Researcher: The target is a type II toxin-antitoxin system RelE/ParE family toxin from Rhodospirillales: MAAVVIRPRAESDLRSIWRFIAADNPVAATAVYQTLRRRIDSLGDIPRLGPRRDDVKPGYRCLVEGAYLILYRLAPDGEGPVEVVEIVRVIDGRRHLSRLV

The starting antibody Fv, numbered sequentially along each chain, is: VH: QVQLVQSGAEVKKPGSSVKVSCKASGGTFGDDDVGWVRQAPGQGLEWVGSVDNLFLTTNYARKFQGRVTITADKSSNIAYMELTSLRFEDTAVYYCARYEFHDSSDFFGDGQYIMDVWGQGTTVTVSS VL: QSALTQPPSASGSPGQSVTISCTGTYNDVGGSNYFSWYQQHAGKVPKLMIFEDSKRPSGVPDRFSGSKSGNTASLTVSGLQAEDEADYYCSSNLGIIDPIVFGGGTKLTVL

Backbone model:
Amino acid sequence: MAAVVIRPRAESDLRSIWRFIAADNPVAATAVYQTLRRRIDSLGDIPRLGPRRDDVKPGYRCLVEGAYLILYRLAPDGEGPVEVVEIVRVIDGRRHLSRLV
Amino acid sequence: QVQLVQSGAEVKKPGSSVKVSCKASGGTFGDDDVGWVRQAPGQGLEWVGSVDNLFLTTNYARKFQGRVTITADKSSNIAYMELTSLRFEDTAVYYCARYEFHDSSDFFGDGQYIMDVWGQGTTVTVSS
Amino acid sequence: QSALTQPPSASGSPGQSVTISCTGTYNDVGGSNYFSWYQQHAGKVPKLMIFEDSKRPSGVPDRFSGSKSGNTASLTVSGLQAEDEADYYCSSNLGIIDPIVFGGGTKLTVL
Repeated sequence: MAAVVIRPRAESDLRSIWRFIAADNPVAATAVYQTLRRRIDSLGDIPRLGPRRDDVKPGYRCLVEGAYLILYRLAPDGEGPVEVVEIVRVIDGRRHLSRLV
Repeated sequence: QVQLVQSGAEVKKPGSSVKVSCKASGGTFGDDDVGWVRQAPGQGLEWVGSVDNLFLTTNYARKFQGRVTITADKSSNIAYMELTSLRFEDTAVYYCARYEFHDSSDFFGDGQYIMDVWGQGTTVTVSS
Repeated sequence: QSALTQPPSASGSPGQSVTISCTGTYNDVGGSNYFSWYQQHAGKVPKLMIFEDSKRPSGVPDRFSGSKSGNTASLTVSGLQAEDEADYYCSSNLGIIDPIVFGGGTKLTVL
């Protein structure tokens, strides 16, 4: 089981997502946040669940959850055992499609 | 302009507990984290832990795991740090600080927590 | 493993430049950790001087500058003045265990 580490920028992304939704609906904002956190945590069990996206940036993987994209990388990167899953960004996929898709 | 005001100095016996308060005045903590840093006499700064002011998730330095509890009450703008099983080496000035996260402009760049607002410090003396 | 190593002391004469180093013992793969620097005069609370390796908060003189190369951050104080005599602490979020780590501090003496 790999350790899941959320980089400060990804934590900021999660807080921004919460704040944006919570302006109108705090309950829905918390539900979305919790769903994203559970999805992120599952990468500890299945680190390679998100496909590689070396076309976006070498060594990155992308996992879809609803309207959001979870950008992450593995350490060590390669085919061996994974020690760490590092969450780099959590972004709105609709806003950033031209950069990633 | 926000200021952090901490509770007064405390003298405690070994084995007892201390709870230090940190109140935001002239503003609020907002959604920034609240952290605690201590400094023993003649020594450097040592991070104790923090609380996420949005979700109240805590993070404690490994040295203090099991002895420290950090809480926040967003409605009153007060954060607390409680340290139990006090020892002589816990004698220190305890600071609270508001953490502000500063995003990088680069899409793949990280950011950094900075401590831009510090409380005045609370002296905790542990003696027999 | 993350720890920040600073020299315990540094000194310079008025008008000279002094550089204080801060070296981490671990860095994550492919990531860049940002360093910050805090100044603490005797009996005072710490003050943020540099963040994101080289940026100055409003009100900090431009004679304070920061840089980073690899795992080593540097704080340079040029045009040294008597008021610069203080303790200086680097800080970073090195490693995956602690979000904030302080160096041991450097006492800067103005001769």

Modeller: The structures and binding changes here are all computed predictions, not measurements.

Researcher: Claim: H:F107->W/L:D28->S and the template, currently the starting design, bind about equally. True or false?

Modeller: False; the variant is predicted to bind worse. On the heavy chain (H:), F107 in CDR-H3 packs against target L71, R89, I91 and R99; unprefixed residues from here on are the target's. The bulkier tryptophan loses L71, and nearby hydrogen bonds to R9 and S12 disappear, suggesting a disturbed loop. On the light chain, L:S28 only grazes R7 and E86.

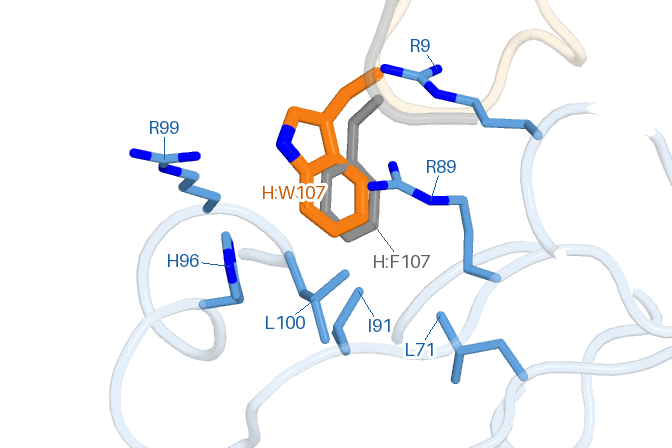
H:F107->W near target L71, R89, I91 and R99, with the old side chain gray, the new one orange and target residues blue. These views use one predicted model apiece and draw its polar contacts as dashes; the discussion ignores those that don't recur across predictions.

Researcher: Should I expect H:L54->W/H:D110->M/L:I96->W to leave binding intact, or change it?

Modeller: Expect a large change for the worse. In the template, H:L54 rests on R15 and W18, L:I96 rests on V5, and H:D110 forms a salt bridge with R7. Methionine cannot replace that charge, and the tryptophans may crowd the interface, but the variant has no reliable pose to distinguish these causes.

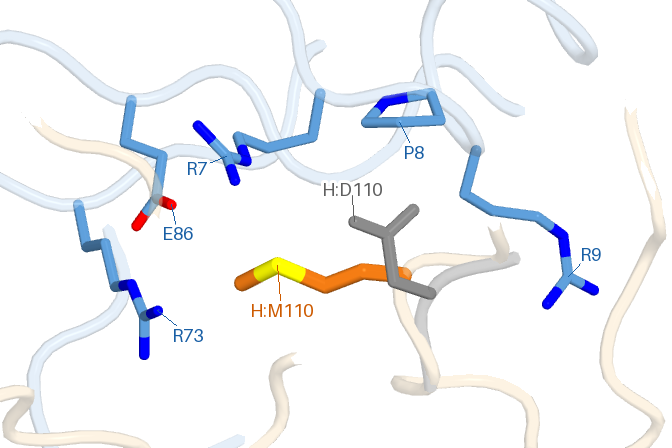
H:D110->M near target R7, P8 and R9.

Researcher: Would H:F55->K/L:N93->K bind less well than the template?

Modeller: Yes, far less well in the prediction, with no dependable pose. H:F55 in CDR-H2 lies against W18 and Y33, while L:N93 only brushes P8. Losing that aromatic packing and adding positive charges opposite an arginine-rich surface could both hurt.

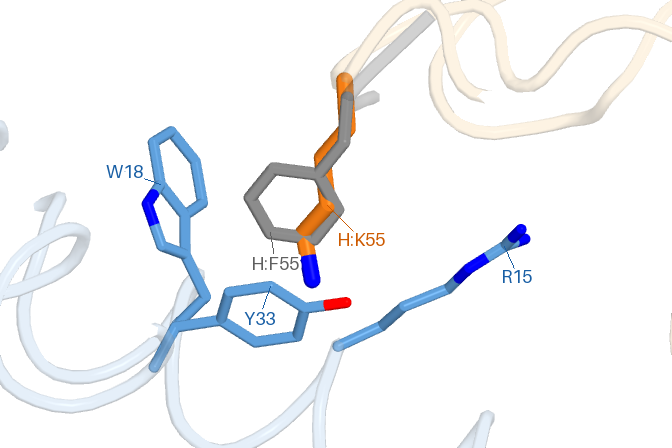
H:F55->K, laid onto the template's pose, near target R15, W18 and Y33.

Researcher: Rank H:F108->Y/L:I96->L against the template: which binds more strongly?

Modeller: The template, as modelled. H:Y108 keeps the phenylalanine's contacts with V56, K57 and Y60, adds L71 and hydrogen-bonds to the backbone of R99. L:L96 moves from V5 to V84. These contacts don't explain the decline.

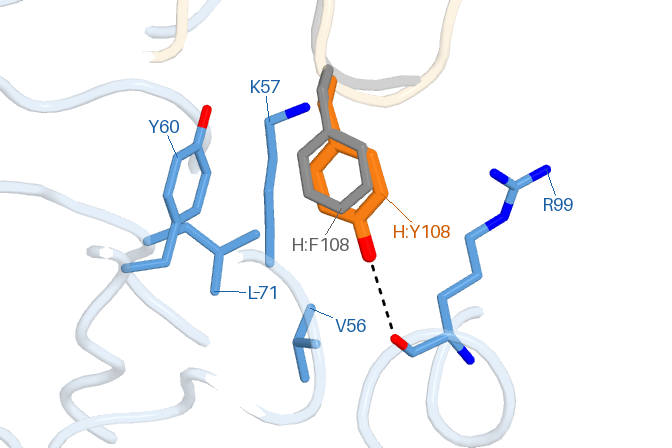
H:F108->Y among target V56, K57, Y60, L71 and R99.

Researcher: Does H:L54->F/H:D103->E bind less well than the template?

Modeller: No, it is predicted to bind far better, and becomes the template. H:F54 keeps R15 and W18 and reaches R19, while neighbouring H:F55 gains L14 and R15. Flat rings suit arginine and tryptophan side chains, so broader packing along this helix may help. H:E103 preserves the aspartate's salt bridge to R9 and hydrogen bond to S12. Neither edit can be credited alone.

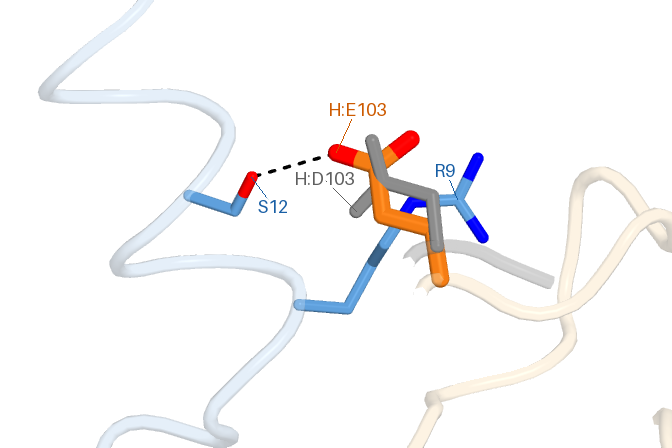
H:D103->E beside target R9 and S12.

Researcher: Does H:D33->G/H:F108->W/L:I96->V weaken the interaction?

Modeller: No, the modelled interaction tightens, and these edits join the template. H:W108 keeps V56, K57 and Y60 and extends to L71 and L100, plausibly filling that hydrophobic patch better. H:D33 and H:D52 lose their salt bridges to R15, but H:D32 forms one, and H:D110 pairs with R7. L:V96 makes only glancing contacts where isoleucine packed against E86.

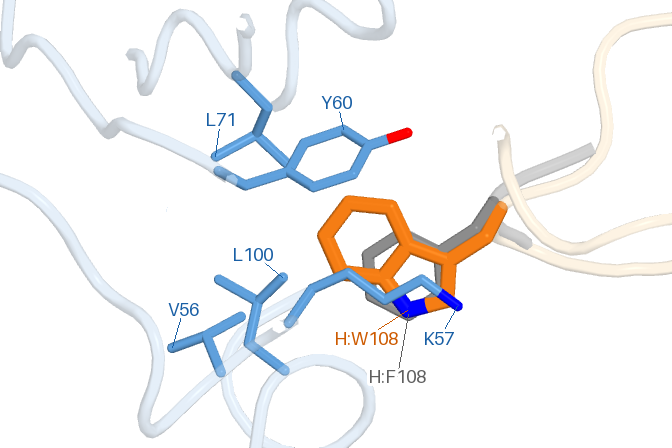
H:F108->W among target V56, K57, Y60, L71 and L100.

Researcher: True or false: H:Y113->K/L:G95->A binds about as well as the template.

Modeller: False; predicted binding is worse. H:K113 keeps the tyrosine's contact with P8 and pairs with E11, but brings positive charge close to R15. L:A95 loses the glycine's backbone hydrogen bond to R7, and the L:D28 salt bridge to R73 goes too. Those costs may outweigh the new pairing.

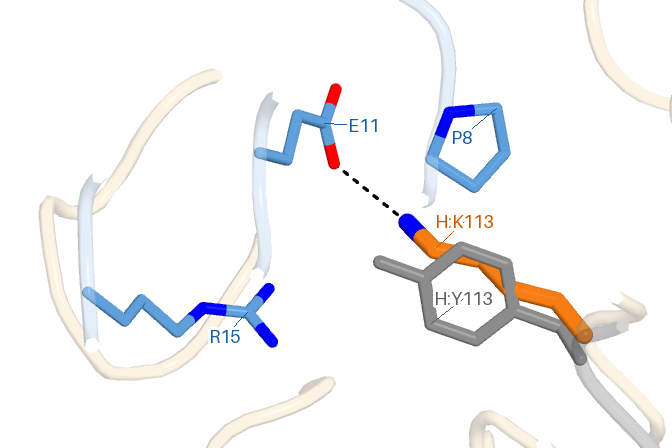
H:Y113->K near target P8, E11 and R15.

Researcher: Should I expect H:F54->L/H:E103->D/L:V29->I to preserve binding, or change it?

Modeller: Expect it to stay about the same, so the template stands. The heavy-chain reversions give up R19 packing and the S12 hydrogen bond, keeping the R9 salt bridge. L:I29 leaves the valine's partner R7 for R73 and E86, while H:N59 and H:Y113 hydrogen-bond to E11. These gains may offset the losses.

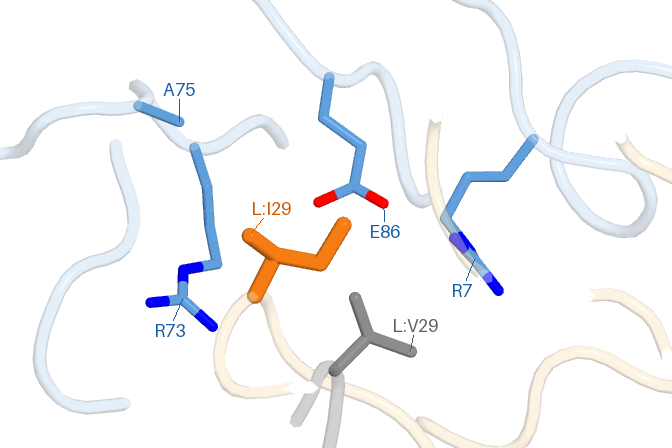
L:V29->I near target R7, R73 and E86, with the old binder laid onto the new pose.

Researcher: Would H:D52->I/H:F54->H/L:I97->V bind less well than the template?

Modeller: Yes, according to the prediction. H:H54 retains W18 but loses R15 and R19, perhaps because a smaller, polar ring covers the helix poorly. The other edits remove faint contacts, H:D52 with R15 and L:I97 with V84, and L:G95 loses its bond to R7.

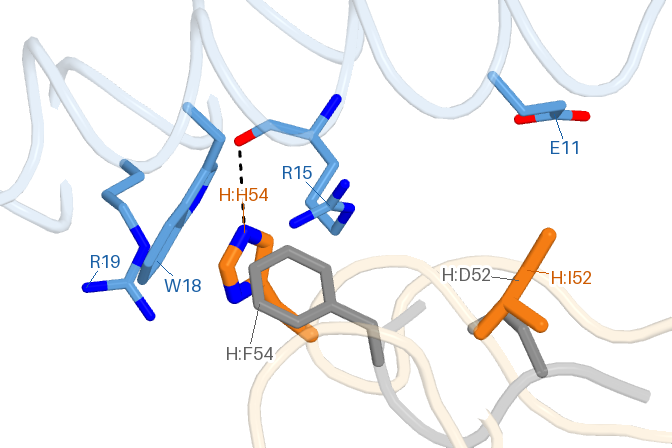
H:F54->H and H:D52->I near target R15, W18 and R19.

Researcher: Which binds more strongly, H:F54->V/H:F101->R/L:L94->D or the template?

Modeller: Neither; they look equivalent in the model, and the template stays. H:V54 holds R15 and W18 but not R19. H:R101 keeps S12, gives up packing on P8 and R9, and places like charge near R9. Position L:94 has no lasting contact either way. H:W108 gains V88 and V101, which may compensate, but the contacts don't fully explain the tolerance.

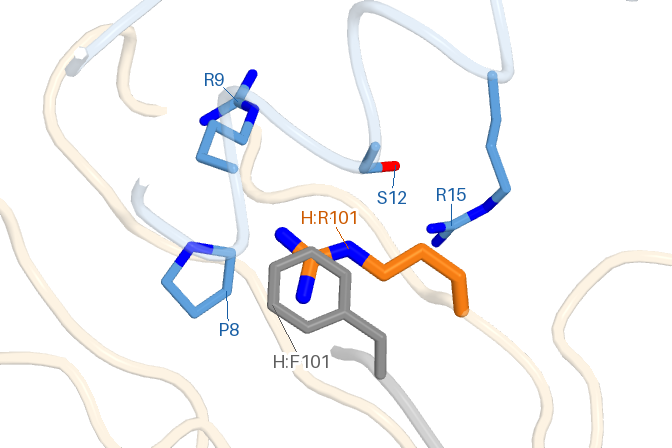
H:F101->R near target P8, R9 and S12.

Researcher: Does H:D31->E/H:F107->L bind less well than the template?

Modeller: Yes, the computed drop is large. H:E31 preserves the salt bridge to R19. H:L107 keeps the backbone hydrogen bond to R89 but packs only against R99, losing its packing with L71, R89, I91 and L100. An underfilled pocket is the likelier cause.

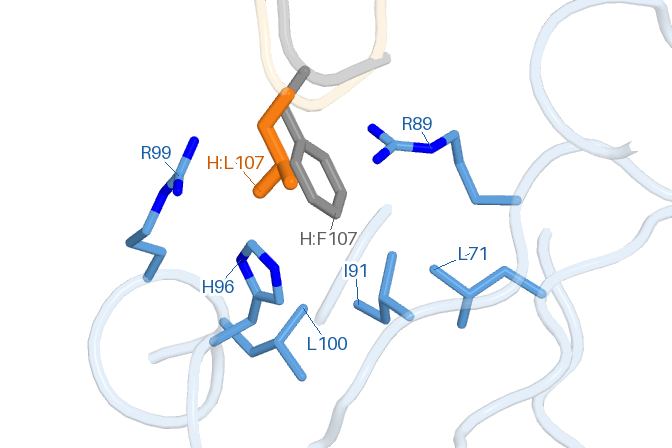
H:F107->L among target L71, R89, I91, R99 and L100.

Researcher: Does L:V29->D/L:V96->Q weaken the interaction?

Modeller: No, predicted binding is essentially unaffected, and the template is unchanged. L:D29 trades packing on R7 for a salt bridge to R73, and L:Q96 settles against E86, which valine only grazed. R7 also loses its bonds to H:D110 and L:G95, so gains and losses may cancel.

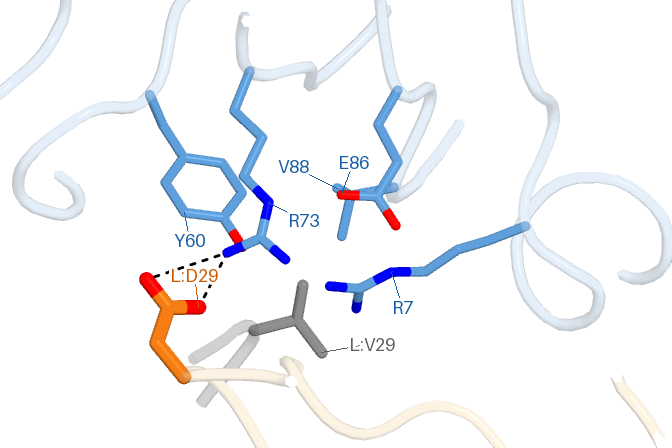
L:V29->D near target R7, R73 and E86.

Researcher: Claim: H:F107->G/L:N93->S/L:V96->L and the template bind about equally. True or false?

Modeller: False; the variant is modelled as far worse. Glycine vacates the pocket around L71 and I91, and the backbone bond to R89 is lost. The pose shifts, with H:S104 releasing R9 while H:D31 and H:D52 engage R15. L:S93 loses faint contacts and L:L96 meets V84, but the missing ring probably matters most.

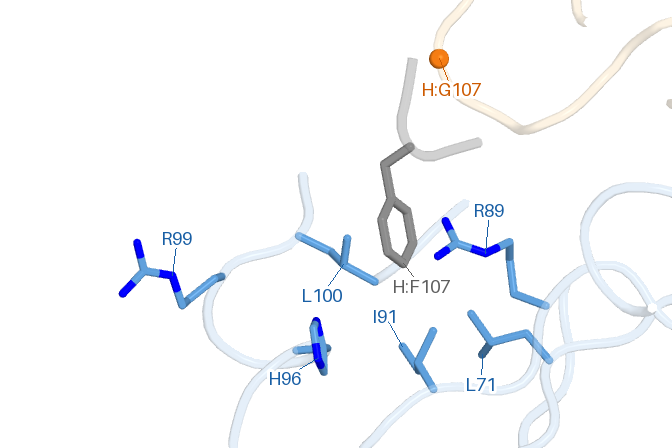
H:F107->G near target L71, R89, I91, R99 and L100.

Researcher: Should I expect H:D52->S/H:F107->W/L:I97->Y to leave binding intact, or change it?

Modeller: Expect a change for the worse. H:W107 retains most of the phenylalanine's contacts, this time including L71, but misses L100. H:S52 still only skims R15, and L:Y97 packs more fully against V84. Both variants with tryptophan here fall behind, suggesting that shape matters as well as bulk, though neither isolates it.

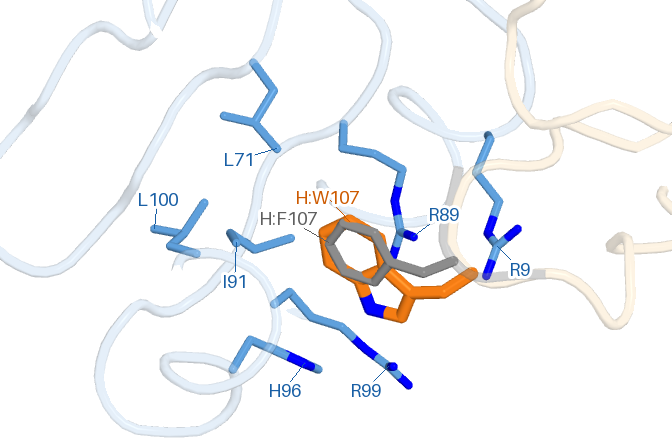
H:F107->W among target L71, R89, I91, R99 and L100.

Researcher: Would H:F54->L/H:F101->D bind less well than the template?

Modeller: Yes, predicted binding falls. H:L54 keeps R15, W18 and R19, but H:D101 loses P8, R9 and S12 and forms no salt bridge despite the nearby arginines. H:S104 also releases R9, and H:F107 loses L71. Since the longer arginine was tolerated at H:101, aspartate may be too short to support the loop.

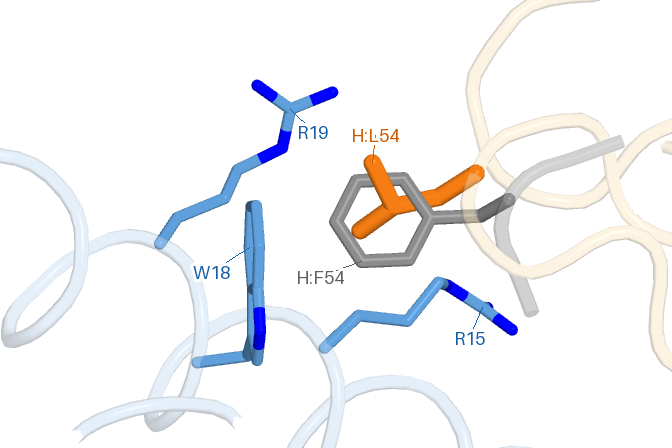
H:F54->L beside target R15, W18 and R19.

Researcher: Rank H:F54->Y/L:G95->S against the template: which binds more strongly?

Modeller: The model favors the template. H:Y54 gains a hydrogen bond to R19 but leaves W18, and H:F55 loses R15. L:S95 loses the backbone bond to R7, as alanine did. Either edit could be responsible.

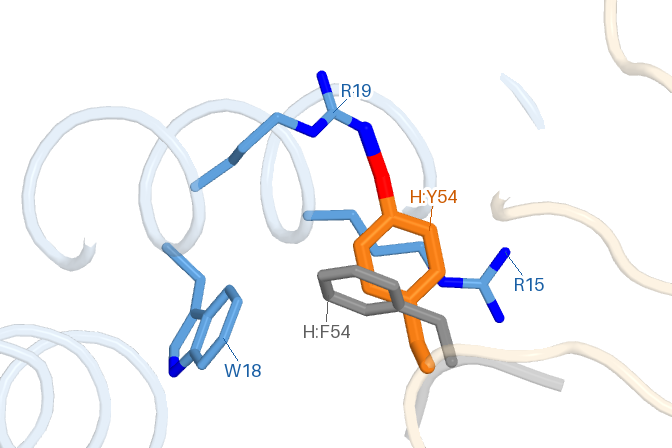
H:F54->Y beside target R15, W18 and R19.

Researcher: Does H:F101->Y/L:D28->F bind less well than the template?

Modeller: Yes, it is computed to be weaker. H:Y101 keeps P8 and S12 but loses R9. L:F28 exchanges the R73 salt bridge for packing against V84, and L:G95 loses its bond to R7. The new packing apparently fails to repay the lost arginine contacts.

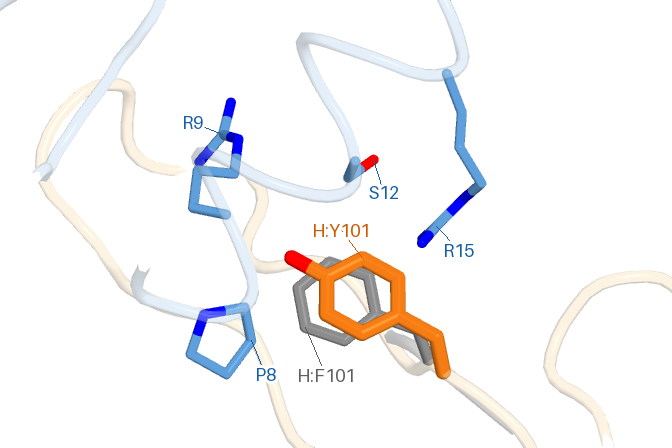
H:F101->Y near target P8, R9 and S12.

Researcher: Which design comes out best overall?

Modeller: The template carrying H:D33->G/H:L54->F/H:D103->E/H:F108->W/L:I96->V, predicted to bind far better than the start through a confidently modelled interface: VH: QVQLVQSGAEVKKPGSSVKVSCKASGGTFGDDGVGWVRQAPGQGLEWVGSVDNFFLTTNYARKFQGRVTITADKSSNIAYMELTSLRFEDTAVYYCARYEFHESSDFWGDGQYIMDVWGQGTTVTVSS VL: QSALTQPPSASGSPGQSVTISCTGTYNDVGGSNYFSWYQQHAGKVPKLMIFEDSKRPSGVPDRFSGSKSGNTASLTVSGLQAEDEADYYCSSNLGVIDPIVFGGGTKLTVL

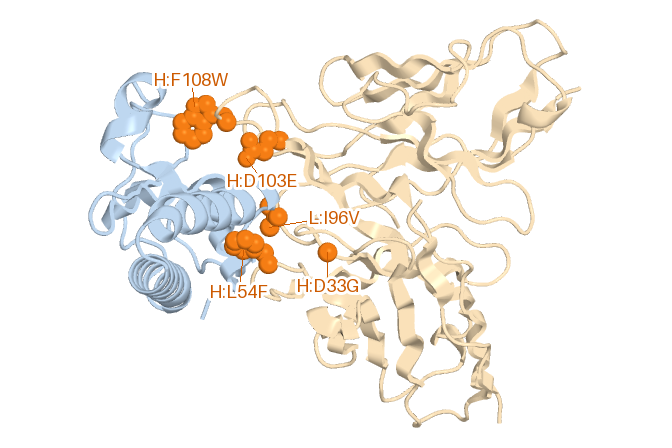
The final complex, with the target pale blue, the binder pale orange and side chains that differ from the start as orange spheres.

Researcher: What does this target want from a binder?

Modeller: The predictions favor aromatic packing surrounded by acidic partners for its arginines, though edits came in groups, so individual preferences are inferred. CDR-H3 carries much of the interface. Phenylalanine at H:107 fills the pocket of L71, R89, I91, R99 and L100, and every variant replacing it falls behind. Tryptophan at H:108 covers V56, K57 and Y60, while H:F101 rests on P8, R9 and S12.

In CDR-H2, H:F55 and a nonpolar side chain at H:54 cover the helix around W18. The best design uses phenylalanine there, though leucine and valine appear in variants predicted to match it.

The favored acids are H:D31 for R19, H:D32 for R15, H:E103 for R9, H:D110 for R7 and L:D28 for R73. Glycine at L:95 offers R7 a backbone bond, while L:29 and L:96 look more tolerant. The predictions argue against shrinking or enlarging H:107, placing lysine near R15, or putting polar rings at H:54, and an added hydrogen bond or salt bridge does not by itself ensure a gain.